# Mutating a minibinder against a VapC toxin

The binder covers a largely helical surface of a Spirochaetaceae bacterium's VapC family toxin, from a type II toxin-antitoxin system. Hydrophobic side chains lie there among histidines and charged residues. All structures and outcomes here are predicted by a model, and none comes from an experiment.

Target sequence: MCVANLEDQRLLLDTHVLLWMLIGSPRMRDSPQRAAIESAAERDALSASAISVWEITAMQHHGVLRFAMPLEQWLEQALDSPGLRMIAIDPQISFAAATLPGDFDGDFADRCIVATARTHNRLLVTADPRIHRYAAHGYLRTIGIGKAER

Starting 92-residue binder: MLGLFGDLEPGEGSETEASHEQFDEVYPIWKEVIRNPNATEAQLEEALERLRRALEDYLRVAKDPKEIKAVRETYLDVRGNIEEKLREVRAQ

Predicted complex (target, then binder):
């Protein structure tokens, strides 16, 4: 197994990782995983789930995020980023999300993201410890994105 | 690479270090407590206290009136969501 390299991996970004990337967060800028994400984008192997658009929209509605431009305009620019591919929630992913093996305590959006990673055989990049605990039982592959020390 | 990282700002003037820190504080509360249909009264009360402390810490050093206004509005919105859910849990 070529284990050297996240460079060969097909990646799926969890919503917060996608946001960190797009807005230039120090969490991404200082992360050792940045190079792997760049490599995936260059190889058309970087993806995010369409459910992340819903999550970003929900965050704005709950006042968690604020945008200086209309959200639709912001999303259009973000999703047109070169090398980023959006994966739709089709009936196969919907079924997989409803029938995930084991016990998973994530919300519907988390289930869609996990199901997308499983169905499309993607390495899921996430800081969510609930997803990492689920992955530890062997149900999907994940990699963390570390917080830079201060 | 074709500008994948960085400068797609959610909003001008809200891209300060304070706004990134605010998102990092608020996002887990929204995701893990507000969105959690099984959130307990204790978790909701803990989330309220976390928000109170985070805002208090921010205000201790904050100087820019526009930034302060935006930060307060975000914390108030999130607090309102938690309080609404807490009322629902307590009514059972």
């Amino acid at each position: 197994m070529c284990v050297a390299n996240l460079e060969d991996q097909r990646l799926l970004l969890d919503t917060h990782v996608l946001l960190w990337m797009l807005i230039g967060s120090p969490r991404m800028r200082d992360s050792p995983q940045r190079a792997a994400i760049e490599s995936a984008a260059e190889r058309d192997a970087l993806s995010a789930s369409a459910i992340s658009v819903w999550e970003i929209t929900a965050m704005q509605h709950h006042g968690v995020l604020r945008f200086a431009m209309p959200l639709e305009q912001w999303l259009e620019q973000a999703l047109d980023s070169p090398g980023l591919r959006m994966i739709a929630i089709d009936p196969q992913i919907s079924f997989a999300a409803a029938t995930l093996p084991g016990d998973f305590d994530g919300d519907f959006a988390d289930r869609c993201i996990v199901a997308t990673a499983r169905t499309h055989n993607r390495l899921l990049v996430t800081a969510d410890p609930r997803i990492h605990r689920y992955a530890a039982h062997g149900y999907l592959r994940t990699i963390g994105i570390g917080k830079a020390e201060r | 690479m074709l500008g994948l990282f960085g400068d797609l700002e959610p909003g001008e003037g809200s891209e300060t270090e304070a706004s990134h820190e605010q998102f990092d504080e608020v996002y887990p509360i929204w995701k893990e407590v507000i969105r959690n249909p099984n959130a307990t009264e204790a978790q909701l009360e803990e989330a309220l206290e976390r928000l109170r402390r985070a805002l208090e810490d921010y205000l201790r050093v904050a100087k820019d009136p526009k930034e302060i206004k935006a930060v307060r509005e975000t914390y108030l919105d999130v607090r309102g969501n938690i309080e609404e859910k807490l009322r629902e849990v307590r009514a059972q």

Each variant is made from and compared with the best design so far, called the reference.

## D7R/P28D

What does D7R/P28D do? The calculation favors it, making it the reference. In helix 1, Asp7 only grazed target Leu22, whereas Arg7 hydrogen-bonds to target Ser81 and the backbones of Leu22 and Gln77. Binder position 28, in helix 2, has no steady contact either way. Arg7 is the likelier contributor, though neither mutation is isolated.

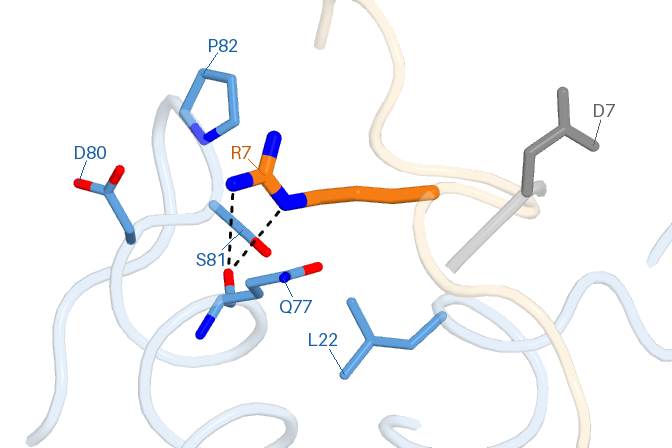
D7R, old side chain gray and new orange, with target Leu22, Gln77 and Ser81 in blue. These views use one predicted model apiece and draw its polar contacts as dashes; the text goes by what most predictions agree on, which may be fewer bonds.

## F5W/L8F/E73L

How does F5W/L8F/E73L fare? It ties, and the reference stays. Of the target residues Phe5 touched, Trp5 keeps only Met28, while Phe8, in a loop, loses Leu8's backbone bond to target Leu22. Binder Lys31 gains a salt bridge to target Asp107, perhaps compensating.

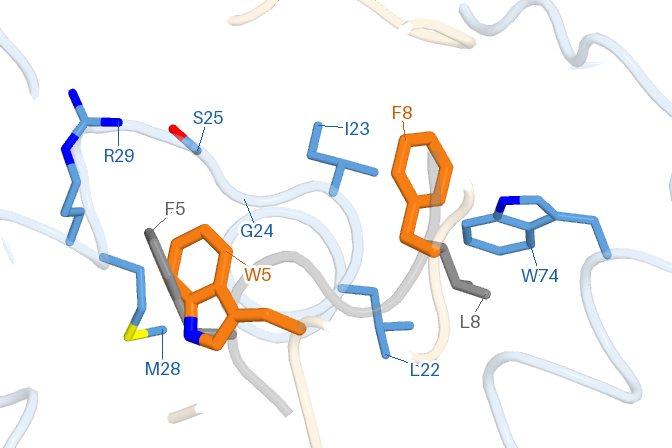
F5W/L8F with target Leu22, Met28 and Trp74.

## F5K/E17F

What follows from F5K/E17F? This variant is disfavored. Lys5 trades Phe5's packing around target Met21 and Met28 for a salt bridge to Asp80. In helix 2, Phe17 loses Glu17's salt bridge to target Arg29. The binder shifts and helix 1 loses backbone hydrogen bonds, so either mutation could be responsible.

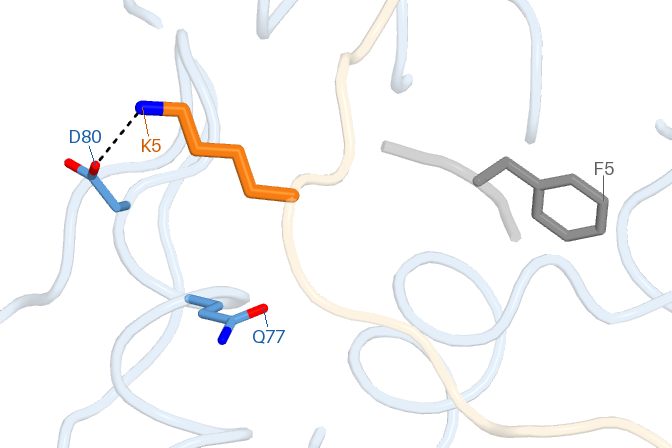
F5K with target Gln77 and Asp80, the old binder overlaid on the new pose.

## V26D/Y27L/T74E

Does V26D/Y27L/T74E help? The calculation strongly disfavors it. Val26 lay against target Val64, Tyr27 against target His16 and Met59, and Thr74 hydrogen-bonded to target Arg66. The variant cannot be placed reliably, so a cost from burying charge or losing the ring is conjecture.

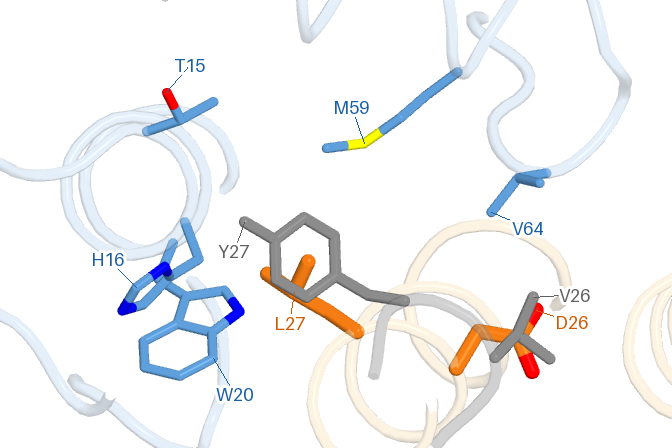
V26D/Y27L with target His16, Met59 and Val64.

## F5L/G6T/N81L

What about F5L/G6T/N81L? It is favored and becomes the reference. The binder shifts, and Leu5 meets target Ala78 in place of the Met21 patch. Thr6 loses glycine's backbone bond to target Met21, and Leu81, in helix 4, loses asparagine's bond to target His62. Binder Lys31 gains target Asp107, and binder Thr74 gains target Val64. This mixed exchange does not clearly explain the improvement.

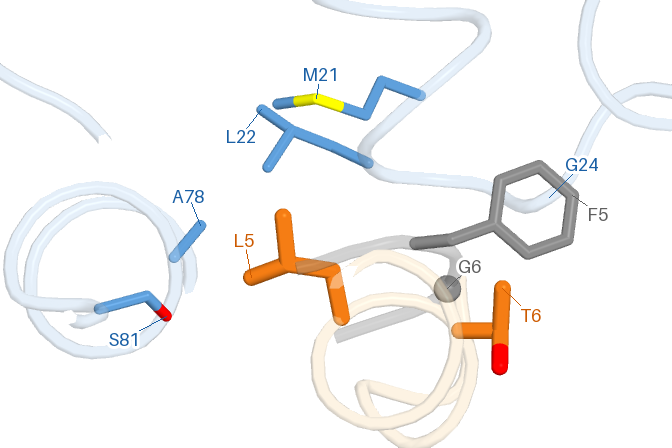
F5L/G6T with target Met21, Leu22 and Ala78, the old binder overlaid on the new pose.

## D24N/Y27R/E73Q

How is D24N/Y27R/E73Q judged? It is heavily disfavored. In helix 2, Asp24 hydrogen-bonded to target His16 and Trp20 and paired with Arg27; neutral Asn24 keeps only the Trp20 bond. The binder's new Arg27 retains tyrosine's packing partners but loses its bond to the target His16 backbone. Both losses plausibly matter.

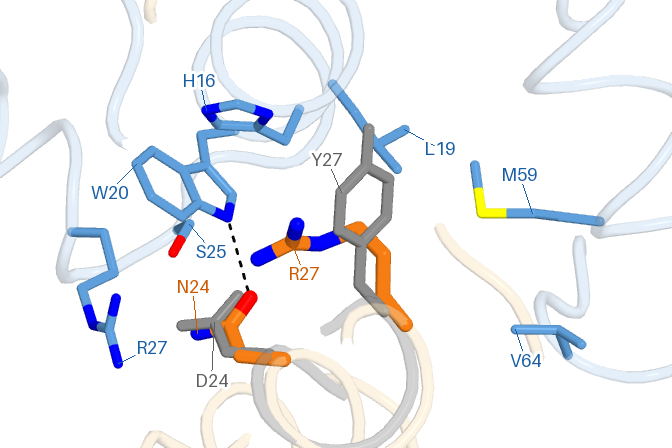
D24N/Y27R with target His16, Trp20, Arg27 and Met59.

## L2M/T6V/E12R

Does L2M/T6V/E12R change the picture? The calculation has no clear preference, so the reference stands. Met2 gives up Leu2's contacts with target Met21 and Glu38, suggesting they are dispensable. Val6 brushes target Leu22 as threonine did, and the binder's loop position 12 stays unengaged.

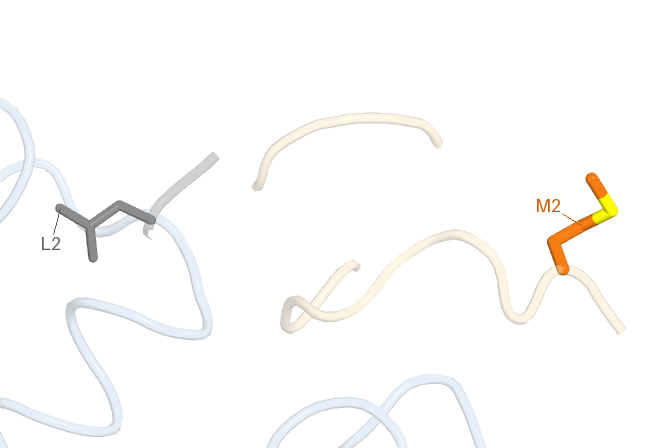
L2M, the old binder overlaid on the new pose, with no target residue near enough to draw.

## M1K/D77S

Where does M1K/D77S land? It comes out level with the reference, which is kept. Binder position 1 makes no lasting contact either way. In helix 4, Ser77 still touches target Gly63 but lacks Asp77's salt bridge to target Arg66, which therefore seems optional.

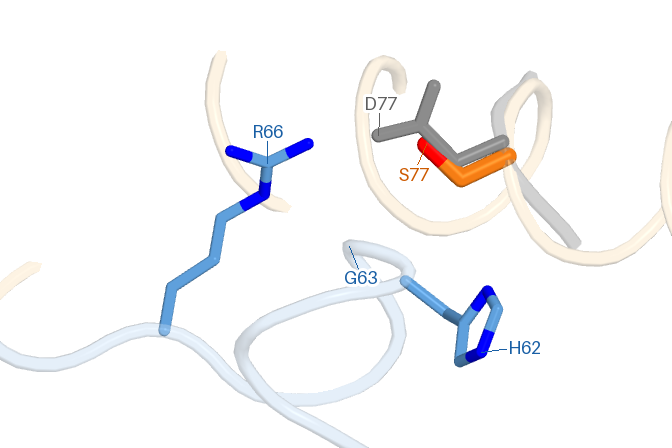
D77S with target His62, Gly63 and Arg66.

## L2P/L5F/L81Q

Is L2P/L5F/L81Q an improvement? The calculation disfavors it. Phe5 returns to target Met21, and Gln81 hydrogen-bonds to the target His62 backbone. Pro2 loses leucine's contacts, but Met2 did so without evident cost. Proline may disturb helix 1, or the other mutations may encourage a poorer pose.

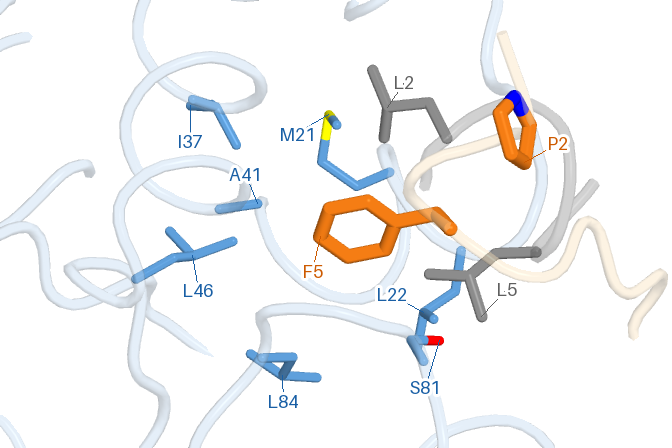
L2P/L5F with target Met21, Leu22 and Ile37.

## L2I/E12L/F23L

What comes of L2I/E12L/F23L? The result is a draw, leaving the reference in place. Ile2 keeps target Met21 and Glu38 and adds Arg34, while Leu12 skims target Arg66 and Phe67. In helix 2, the smaller Leu23 holds target Leu65 but loses Leu19. A ring appears unnecessary here.

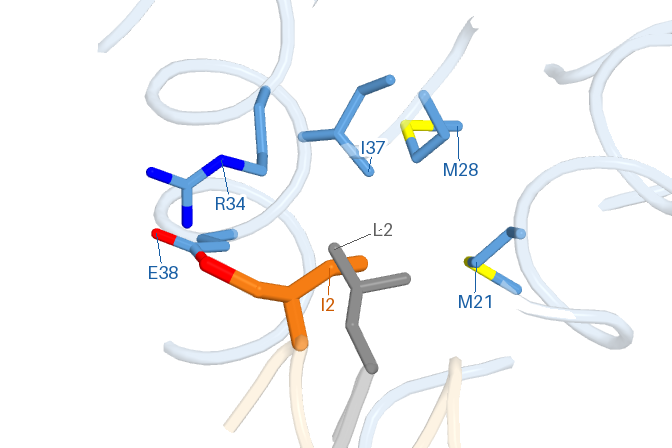
L2I with target Met21, Arg34 and Glu38.

## E17Y/R35F

How does E17Y/R35F compare? It is disfavored by a wide margin. Tyr17 loses glutamate's contact with target Pro26. Farther along helix 2, Phe35 still lies against target Trp54 but cannot replace Arg35's salt bridge to target Asp107. Packing alone may be insufficient there, though the mutations are not separated.

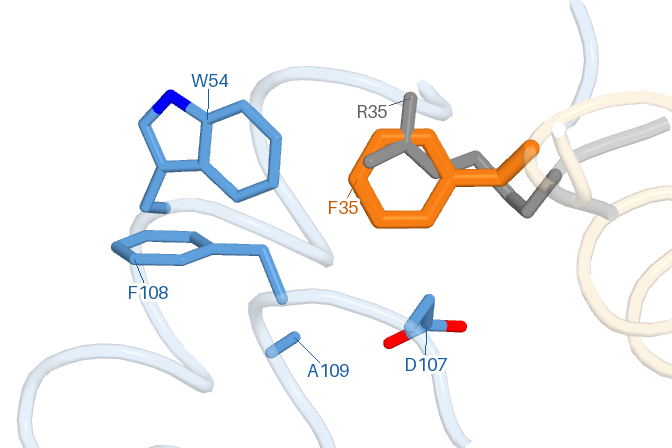
R35F with target Trp54 and Asp107.

## M1H/E12R

Does M1H/E12R matter? It is neither favored nor disfavored, and is not kept. His1, like methionine, finds no steady partner. The pose shifts and Arg12 now rests against target Leu65, a reminder that an added contact need not improve a design.

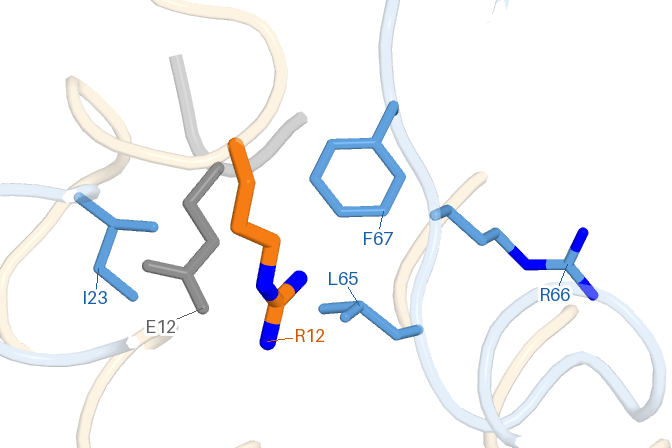
E12R with target Leu65, Arg66 and Phe67.

## D24N/V26Y/K31R

What happens with D24N/V26Y/K31R? The calculation sharply disfavors it. Lys31, in helix 2, formed salt bridges with target Glu55, Asp107 and Asp110. Arg31 instead hydrogen-bonds to target His16, so its broader tip may fit the acidic cluster poorly despite the same charge. Asn24 also loses its position's salt bridge, and Tyr26 loses a light touch on target Val64.

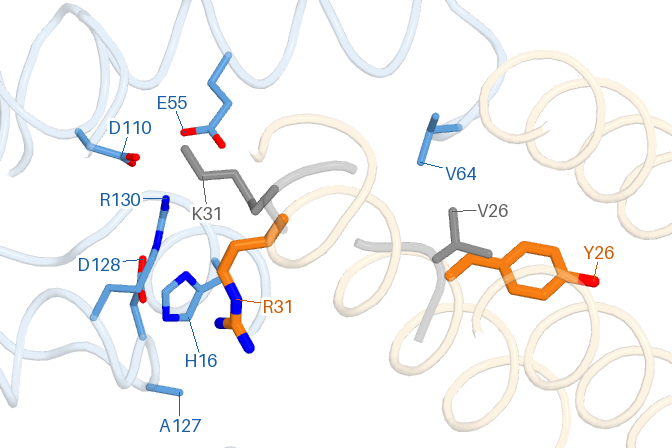
V26Y/K31R with target His16, Glu55, Val64 and Asp110.

## E12N/D24N/R35Q

And E12N/D24N/R35Q? This combination is disfavored. Asn12 just reaches target Arg66. Asn24 forfeits the bond to target His16 and the salt bridge to Arg27, while Gln35 lets go of target Trp54 and Asp107. Neutral amides appear to be poor substitutes for one or both of these paired charges.

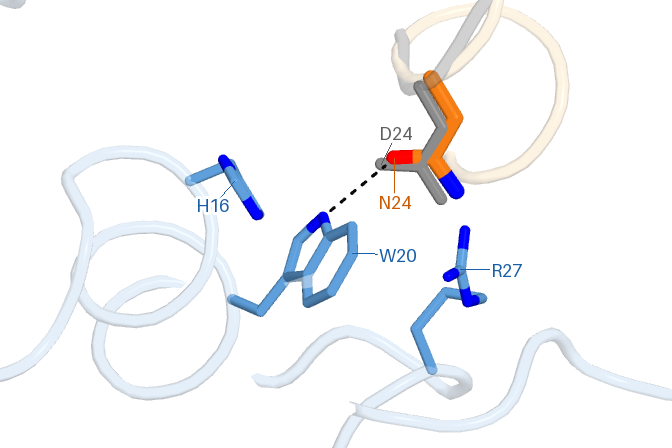
D24N with target His16, Trp20 and Arg27.

## D24N/D28Y/D77H

Can D24N/D28Y/D77H displace the reference? No, it is strongly disfavored. Asn24 retains only target Trp20, and Tyr28 loses a faint contact with target His16. His77 exchanges the salt bridge to target Arg66 for a bond to the His62 backbone. Every variant carrying D24N does worse, which implicates it without isolating it.

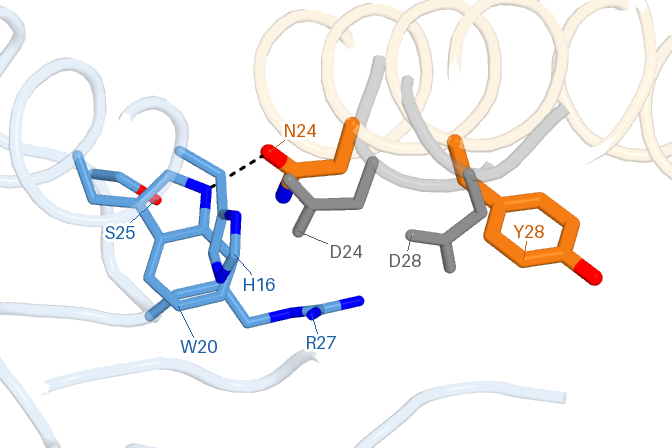
D24N/D28Y with target His16, Trp20 and Arg27.

## F23L/Y27E/E73T

What is the effect of F23L/Y27E/E73T? The calculation disfavors it greatly. Glu27 only skirts target His16 and Met59, where tyrosine sat snugly, and binder Asp24 loses its hold on His16. Thr73 rests against target Arg66. Since F23L was tolerated earlier, suspicion falls on replacing Tyr27 with a carboxylate in largely hydrophobic surroundings.

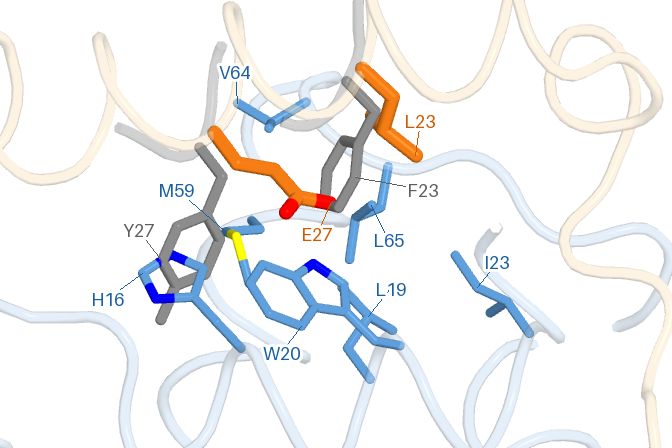
F23L/Y27E with target His16, Leu19, Met59 and Leu65.

## Y27S/L81N

How does Y27S/L81N turn out? It is heavily disfavored. Short Ser27 touches target His16 but loses the backbone bond and the reach to Met59, and binder Asp24 again loosens. Asn81 restores the starting bond to target His62. The pattern suggests that Tyr27 both fills space and supports its neighbor.

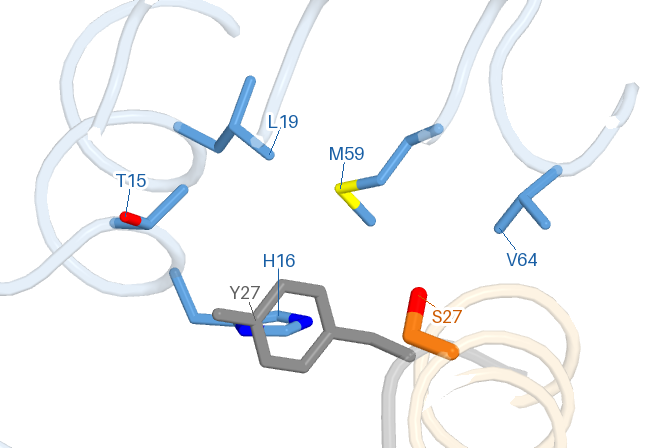
Y27S with target His16, Leu19 and Met59.

## D24V/A70E/T74L

What does D24V/A70E/T74L bring? The calculation strongly disfavors it. No dependable pose emerges, so the new contacts are unknown. Chemically, Val24 cannot reproduce aspartate's polar bonds, nor Leu74 threonine's bond to target Arg66, which binder Ala70 also brushed.

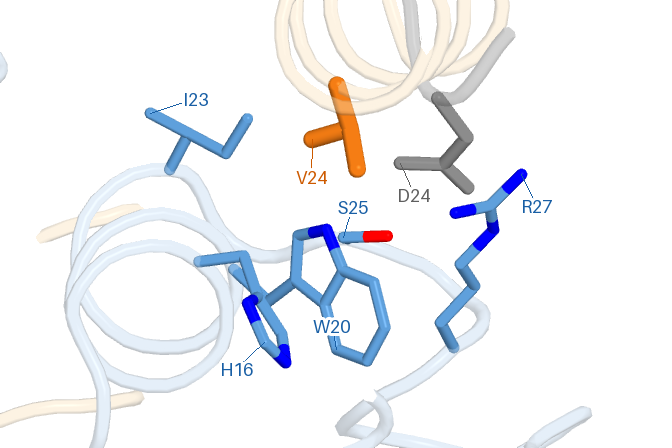
D24V with target His16, Trp20 and Arg27.

## The resulting design

The best design carries D7R/P28D and F5L/G6T/N81L. It is strongly favored over the start, and its interface is predicted with confidence.

Final sequence: MLGLLTRLEPGEGSETEASHEQFDEVYDIWKEVIRNPNATEAQLEEALERLRRALEDYLRVAKDPKEIKAVRETYLDVRGLIEEKLREVRAQ

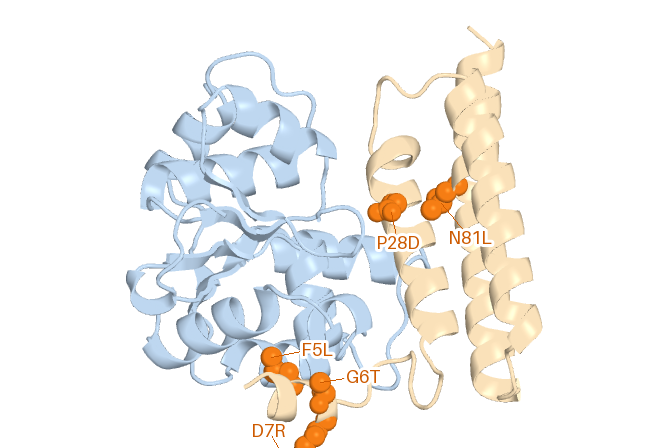
The final complex, target pale blue and binder pale orange, with side chains changed from the start as orange spheres.

## What this target wants

The predictions favor an interface carried by binder helix 2, although each position's role is inferred from combined mutations. They favor aspartate at 24 for target His16, Trp20 and Arg27, and tyrosine at 27 against target His16 and Met59. Lysine at 31 suits the target's Glu55, Asp107 and Asp110, while arginine at 35 offers both packing against target Trp54 and a charge for Asp107.

Hydrophobic support comes from phenylalanine or leucine at binder position 23 and from Trp30, never mutated, which covers target Ala58, Met59, His62 and Val64. In helix 4, Thr74 engages target Val64 and Arg66. Binder positions 1 and 12 appear permissive, and leucine serves at 5.

The predictions argue against neutralizing Asp24 or Arg35, replacing Tyr27 with smaller or charged side chains, and assuming that arginine can stand in for Lys31.